The target, an ArsR/SmtB family metalloregulator transcription factor from Actinomycetes: MAAATHPSMESLNLPTVLHALADPIRLGLVRLLSDGEERAWGDLDAPIANSTLSYHLKVLRSAGITRTREEGKRCFVRLRNDDLEDRFPGLLTTTLTLASGSATGIAEVGLHSTKQ

The starting binder, a 119-residue nanobody: EVQLQESGGGLVQAGGSLRLSCAASGRTDSILYMGWFRQAPGKEREFVAEITWKSGNTYYADSVKGRFTISRDNAKNTVYLQMNSLKPEDTAVYYCAAITKYSPRYDYWGQGTQVTVSS

Computed backbone of the complex, before any changes:
């Protein structure tokens, strides 16, 4: 079964994770996914074109911040919270705390399920 | 190295229930995720359910949401798949699988257990 490739937890690389988080869209995506829920790519509502959204999701996956599950033509994404907290304790939690509320430089990412 | 052994398969009438078990042995402290997959004759193996070992978060294929529940017993290194409201299309060989902290994918698989749902 040819599925999306993810780094193992042991191979997670701090500079790569930090680079992947250093983007307004990717921080917005991580904040949205912080509830631990799995979301279809098509349900994600970001202020960018779909092809650009796919790029950002692939950057997050390659860094090991998210996992992508393919089901037919649909892709689903969720946060690898347990893995990141185990490998880099406090990194994700602190990032999300700083990203909460009115933090400047973070894009608003939501869900299309409300028919926007 | 992780070894997985499924049990609990069998024949059941449509609308019925079964509970599958998967016992993990070996280097079980390395397990990050455990999941269930299934394969019907002539079809590709498909994802059914996954549980994160540490937090207990669960994820399901759309075809089984609301009918199947994955769970784990921390003390026994065992995961379960409770299958309710079974349909003939659920007929398949069900496989338990695991991802460890050293592997980037599901690399450890049980031998499978047959589930047959009669109409």
């Amino acid at each position: 079964m040819a599925a999306a490739t993810h780094p193992s937890m042991e191979s997670l690389n701090l500079p790569t994770v930090l680079h992947a988080l250093a983007d307004p869209i990717r921080l917005g995506l991580v904040r949205l996914l912080s509830d631990g829920e799995e979301r279809a790519w098509g349900d994600l509502d970001a202020p960018i074109a779909n092809s650009t959204l796919s790029y950002h999701l692939k950057v997050l996956r390659s860094a090991g911040i998210t996992r992508t599950r393919e089901e037919g033509k649909r892709c689903f994404v969720r946060l690898r919270n347990d893995d990141l907290e185990d490998r880099f304790p406090g990194l994700l939690t602190t990032t999300l705390t700083l990203a909460s509320g009115s933090a400047t430089g973070i894009a608003e990412v939501g869900l299309h399920s409300t028919k926007q | 190295e992780v070894q997985l052994q499924e049990s609990g398969g069998g024949l059941v009438q449509a609308g019925g229930s079964l509970r599958l078990s998967c016992a993990a042995s070996g280097r079980t402290d390395s397990i990050l995720y455990m999941g269930w997959f299934r394969q019907a004759p002539g079809k590709e193996r498909e994802f059914v359910a996954e549980i994160t070992w540490k937090s207990g978060n669960t994820y399901y294929a759309d075809s089984v949401k609301g009918r199947f529940t994955i769970s784990r017993d921390n003390a026994k290194n065992t995961v379960y798949l409770q299958m309710n409201s079974l349909k003939p299309e659920d007929t398949a060989v069900y496989y338990c699988a695991a991802i460890t902290k050293y592997s980037p994918r599901y690399d450890y698989w049980g031998q499978g257990t047959q589930v047959t749902v009669s109409s």

The site includes the target's N-terminal stretch (A4 to E10), a loop at G36 to E38, arginine-rich strands carrying R67, R69, R74 and R78, and an acidic helix with D82, D83 and D86. The nanobody meets it with all three CDR loops and some framework. Residues are numbered sequentially along each chain, not by an antibody scheme. Every structure and outcome here is a computed prediction, untested in the lab.

The starting binder is the first working design, and a mutant replaces it only by doing better.

## Mutant 1: K101H

Problem: The binder's K101, in CDR3, lies against the target's M9 and E10 and pairs with them backbone to backbone. What does histidine do here?

Solution: The modelled interface deteriorates sharply, and the binder has no reliable placement. Histidine has the same backbone, so the side chain probably matters: lysine's length and positive charge suit the acidic E10.

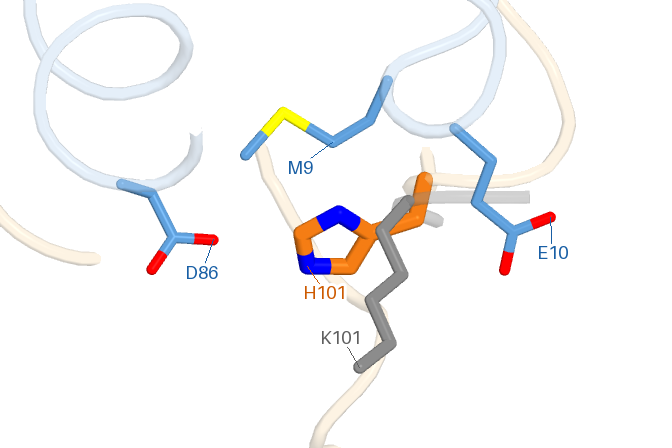
K101H near the target's M9, E10 and D86, with the old side chain gray, the new one orange and target residues blue. Dashes in these pictures mark polar contacts in a single prediction; a bond that most other predictions lack is treated as absent in the text.

## Mutant 2: K101D

Problem: What if the same lysine, resting on the target's M9 and E10, becomes aspartate?

Solution: Again the modelled interface deteriorates badly, with no dependable pose. Like histidine, aspartate lacks lysine's reach and steady positive charge, and it may also repel E10.

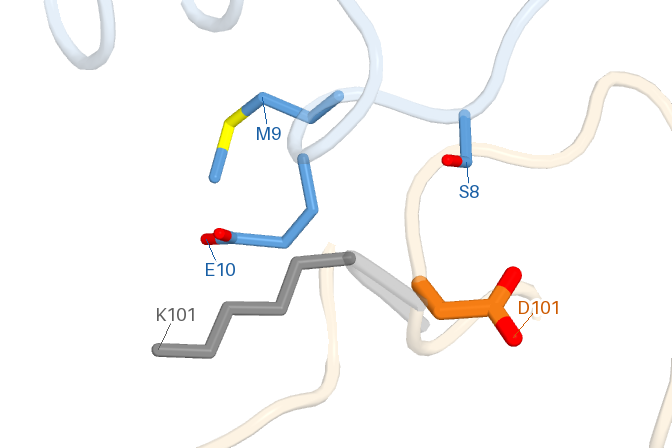
K101D in the working design's pose, beside the target's S8, M9 and E10.

## Mutant 3: Y106D

Problem: Y106, in the binder's CDR3, only grazes the target's R67. How does aspartate fare near that arginine?

Solution: The modelled interface deteriorates severely, and no convincing complex forms. So light a contact hardly explains the loss. The tyrosine may support the shape of CDR3.

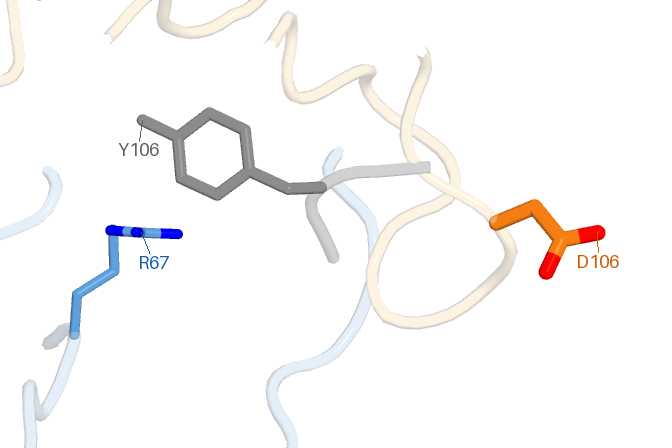
Y106D in the working design's pose, with the target's R67.

## Mutant 4: Y102K

Problem: The binder's Y102, in CDR3, leans on the target's E10. What happens when lysine replaces the ring?

Solution: The modelled interface improves greatly, and Y102K enters the working design. K102 still rests against E10. No salt bridge appears, but a flexible, positive side chain plausibly suits this acidic neighbor better.

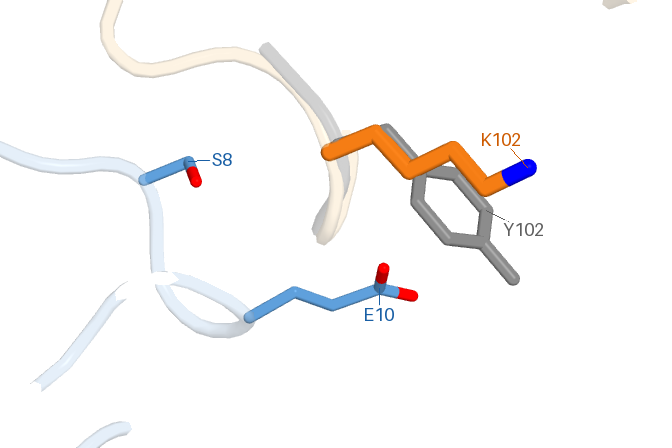
Y102K beside the target's S8 and E10.

## Mutant 5: I99S

Problem: I99, in the binder's CDR3, makes only marginal contact with the target's R67. What does a small, polar serine change?

Solution: A large deterioration of the modelled interface follows. The binder takes a different pose, and S99 has no consistent partner on the target. Isoleucine's hydrophobic bulk may be needed to brace the loop.

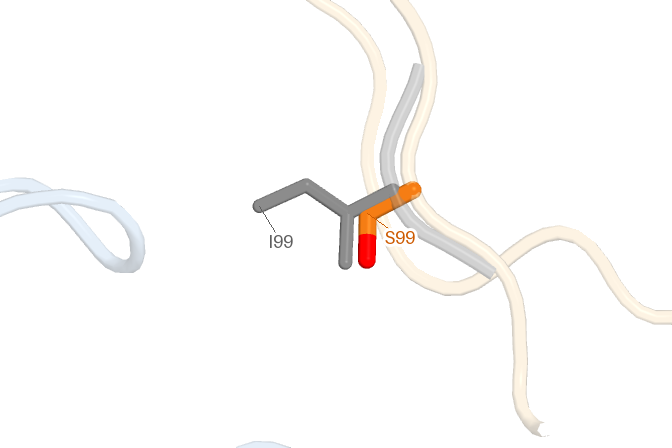
I99S with the old binder laid onto the mutant's pose, where no target residue is near enough to draw.

## Mutant 6: S55Y

Problem: The binder's S55, in CDR2, hydrogen bonds to the target's D82 through both backbone and side chain. How does tyrosine compare?

Solution: The modelled interface deteriorates. Y55 lies against D82 and hydrogen bonds to D86 instead. The binder's K54 gains a salt bridge to D86, and its L32 and Y33 settle against D83, but its Y59 loses a bond to the target's G36 backbone. The new contacts apparently do not repay the loss of serine's close fit.

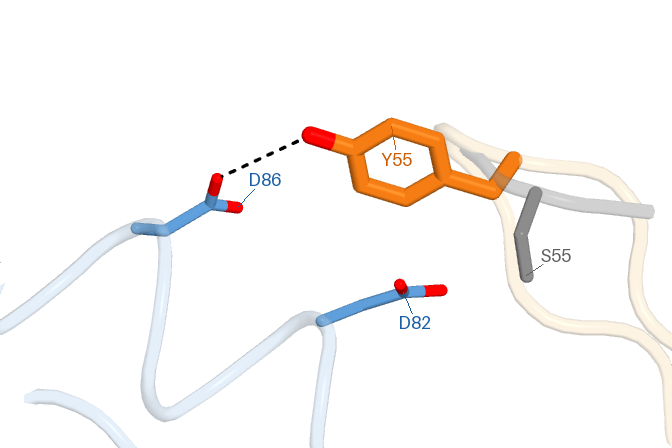
S55Y with the target's D82 and D86.

## Mutant 7: S103Y

Problem: S103, in the binder's CDR3, just brushes the target's S8. What comes of putting tyrosine there?

Solution: The modelled interface deteriorates markedly. Y103 touches S8 no more than serine did. The binder's Y33 gains contact with D83, but its K102 comes away from E10, suggesting that the ring disturbs the loop.

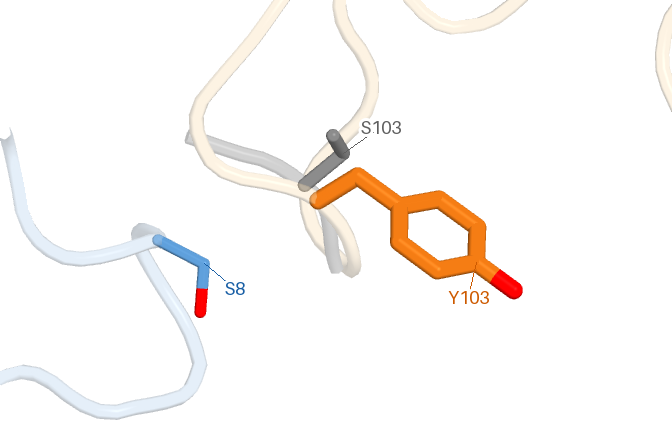
S103Y next to the target's S8.

## Mutant 8: E50D

Problem: The binder's E50, in CDR2, forms salt bridges with the target's R67 and R78. What does aspartate, with the same charge, do?

Solution: The modelled interface deteriorates drastically, leaving the pose uncertain. Aspartate is one carbon shorter, and probably cannot reach both arginines from this backbone position.

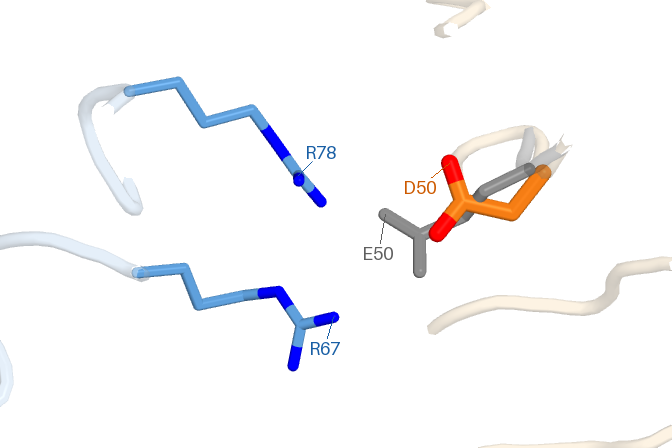
E50D in the working design's pose, with the target's R67 and R78.

## Mutant 9: Y106P

Problem: What if the binder's Y106, with its faint contact to the target's R67, becomes proline?

Solution: The modelled interface deteriorates. P106 makes no lasting target contact. The backbone of the binder's P104 now bonds to R67, while Y33 and E50 lose their hold on that arginine. Together with Y106D, this suggests that the tyrosine helps organize the binder around R67.

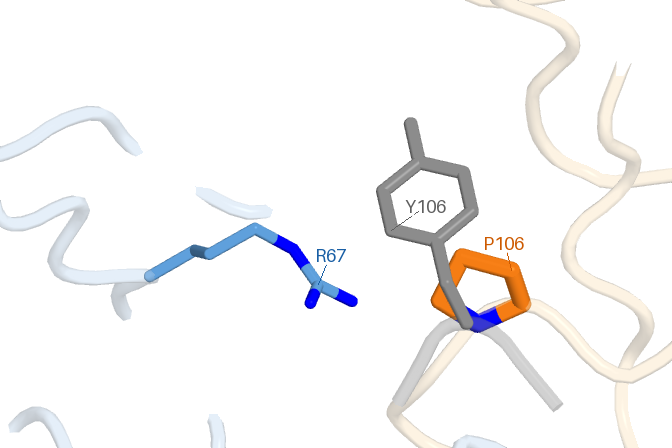
Y106P near the target's R67.

## Mutant 10: Y59H

Problem: Y59, in the binder's CDR2, hydrogen bonds to the target's G36 backbone and lies across E38 and R78. How does histidine's smaller ring do?

Solution: The modelled interface deteriorates steeply. H59 keeps the G36 bond and both touches and hydrogen bonds to R78, but no longer covers E38. The binder's Y33 shifts from R67 toward D83, and its S55 loses the backbone bond to D82. The smaller ring seems to let the whole face shift.

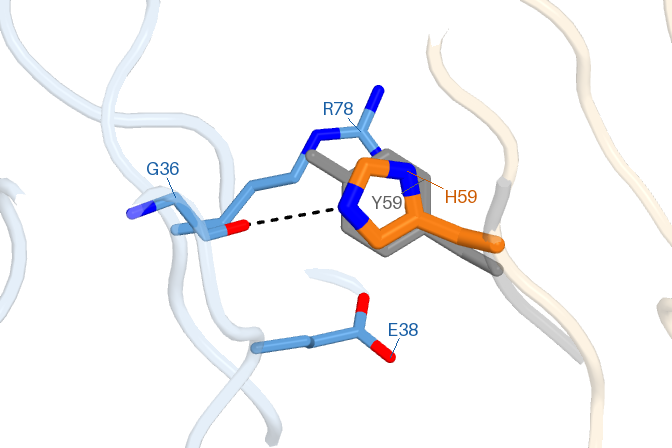
Y59H among the target's G36, E38 and R78.

## Mutant 11: Y33E

Problem: The binder's Y33, in CDR1, rests on the target's R67 and hydrogen bonds to D83. What does glutamate do between them?

Solution: The modelled interface deteriorates heavily, and the binder finds no trustworthy position. Glutamate might attract R67, but it lacks the hydroxyl that can donate a bond to D83 and would likely repel that aspartate.

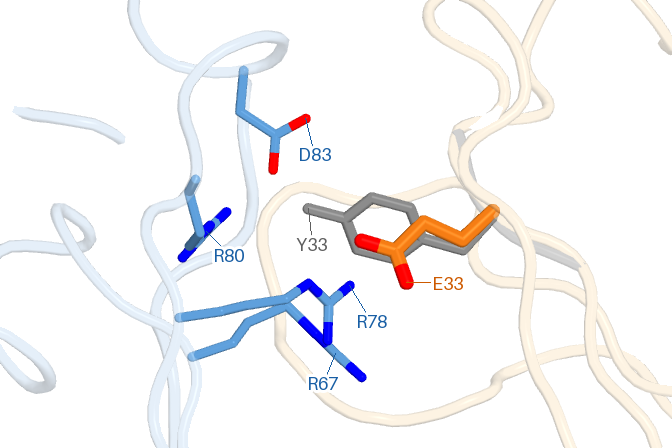
Y33E in the working design's pose, with the target's R67, R78, R80 and D83.

## Mutant 12: E50A

Problem: What happens if the binder's E50, salt-bridged to the target's R67 and R78, is trimmed to alanine?

Solution: Here the modelled interface deteriorates greatly, with no settled pose. Alanine offers neither charge nor reach. Since aspartate also fared poorly, the arginines appear to need both.

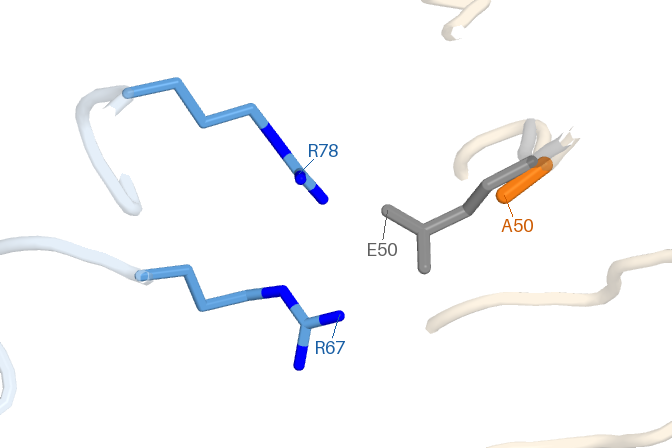
E50A in the working design's pose, facing the target's R67 and R78.

## Mutant 13: S55T

Problem: Threonine adds a methyl group to the binder's S55, whose backbone and hydroxyl bond to the target's D82. What is the effect?

Solution: The modelled interface deteriorates sharply. T55 touches D82 and keeps a hydrogen bond to it, and the binder's Y33 gains contact with D83. The backbone bond to D82 is gone, though, as it was with tyrosine. Extra bulk probably prevents the close approach it requires.

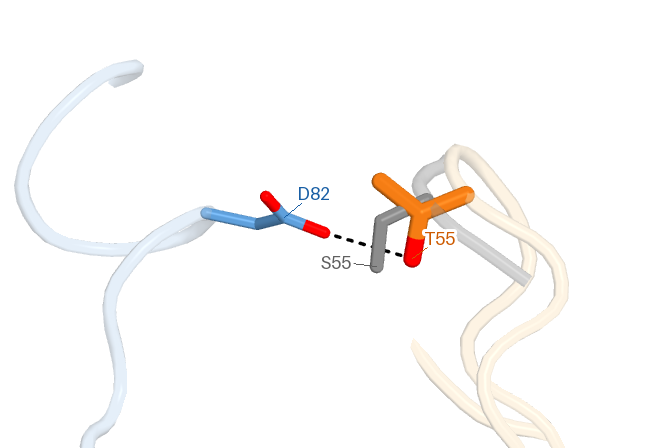
S55T against the target's D82.

## Mutant 14: P104T

Problem: P104, in the binder's CDR3, skims the target's H6 and S8. What does threonine make of this position?

Solution: The modelled interface improves, and P104T joins Y102K in the working design. T104 forms a backbone-to-backbone hydrogen bond with H6, while the binder's R105 comes to rest on T5 and its Y33 on D83. Proline has no backbone NH and restricts the chain, so replacing it likely frees CDR3 to pair with the target's N-terminal stretch.

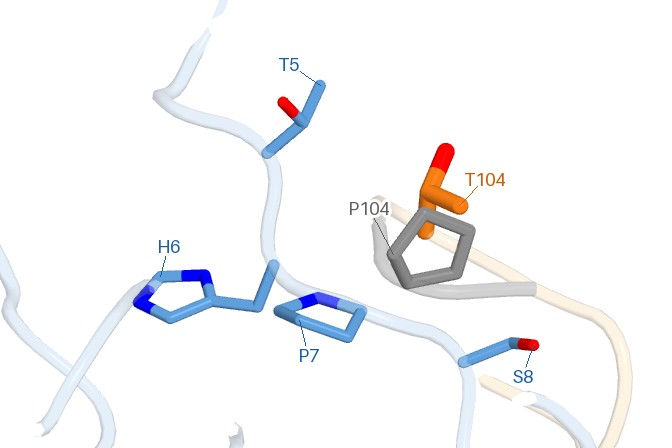
P104T alongside the target's T5, H6, P7 and S8.

## Mutant 15: N57L

Problem: The binder's N57, in CDR2, sits at the fringe of the target's G36. How does hydrophobic leucine compare?

Solution: The modelled interface is essentially unchanged, so the working design keeps N57. Leucine meets G36 just as lightly, and presumably finds little to bury itself against.

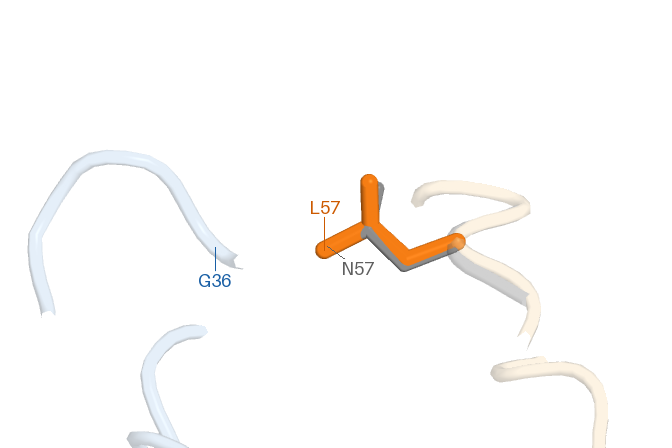
N57L near the target's G36.

## Mutant 16: Y59V

Problem: What does valine do in place of the binder's Y59, which bonds to the target's G36 backbone and covers E38 and R78?

Solution: The modelled interface deteriorates. V59 still contacts E38 and R78, and the binder's T52 now touches D82, but the G36 bond is lost. Histidine kept that bond and lost E38, so tyrosine's advantage may be that it does both jobs.

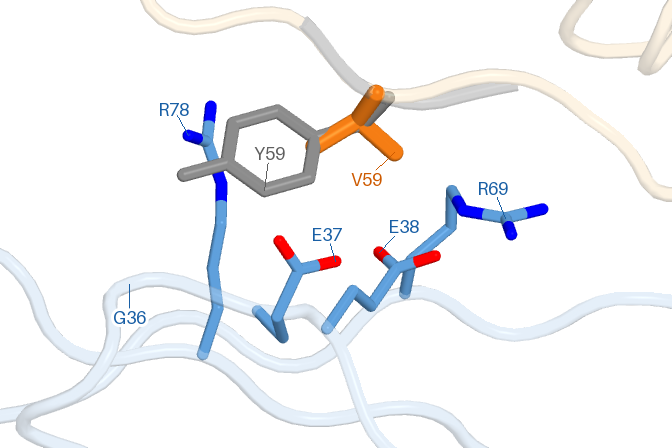
Y59V with the target's G36, E37, E38, R69 and R78.

## Mutant 17: N57Q

Problem: The binder's N57 hardly meets the target's G36. What does the longer glutamine do?

Solution: The modelled interface holds about level, and N57 stays. Q57 brushes E37 as well as G36 without engaging either firmly. As with leucine, the position looks too peripheral to matter much.

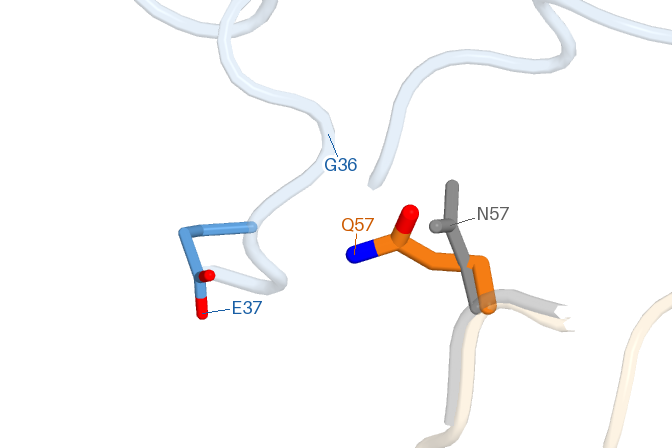
N57Q beside the target's G36 and E37.

## Mutant 18: Y33F

Problem: The binder's Y33 now lies against the target's R67 and D83 and hydrogen bonds to D83. What if phenylalanine takes its place, keeping the ring without the hydroxyl?

Solution: The modelled interface deteriorates severely, and no credible pose remains. Only the hydroxyl differs, which points to its bond with D83 as a key contact, one that Y33E would also have given up.

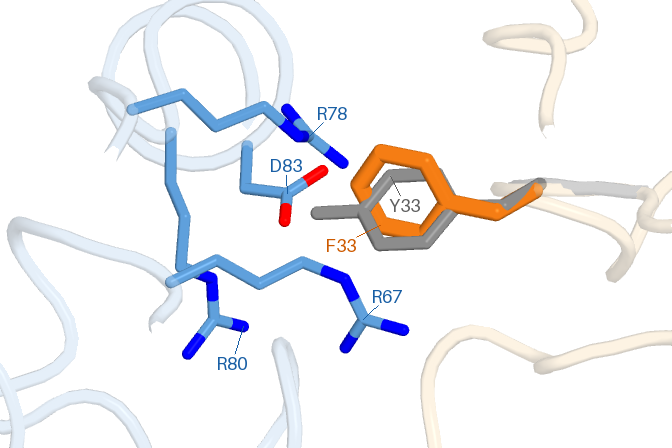
Y33F in the working design's pose, with the target's R67, R78, R80 and D83.

## The final design

The best design carries Y102K and P104T: EVQLQESGGGLVQAGGSLRLSCAASGRTDSILYMGWFRQAPGKEREFVAEITWKSGNTYYADSVKGRFTISRDNAKNTVYLQMNSLKPEDTAVYYCAAITKKSTRYDYWGQGTQVTVSS

Its modelled interface is confidently predicted and much improved over the start.

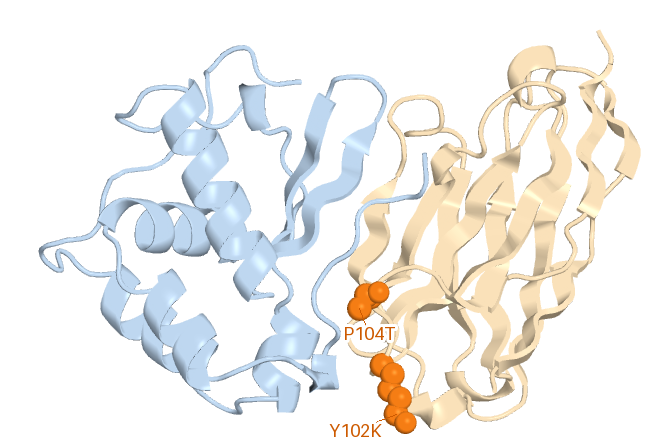
The final complex, with the target pale blue, the binder pale orange and the side chains changed from the start as orange spheres.

## What this target wants

At the center, the predictions favor a full-length glutamate at binder position 50 to span the target's R67 and R78, and tyrosine at 33, with its ring on R67 and its hydroxyl on D83. In CDR2 they also favor a small serine at 55, close to D82, and tyrosine at 59 to cover E38 and R78 while bonding to G36. Position 57 tolerates leucine or glutamine without gain.

Along the target's N-terminal stretch, they favor lysines at binder positions 101 and 102 beside E10, and threonine over proline at 104, where the backbone pairs with H6. The final model has further contacts that no mutant tests directly, including binder L32 on target M9, F47 on R69, and salt bridges from K54 to D86 and D62 to R74.

The predictions argue against added bulk at 55 or 103, and against replacing I99 or Y106, which touch the target little but may shape CDR3. They also warn against trusting conservative swaps at the core: E50D, S55T and Y33F each change very little, and each makes the modelled interface deteriorate greatly.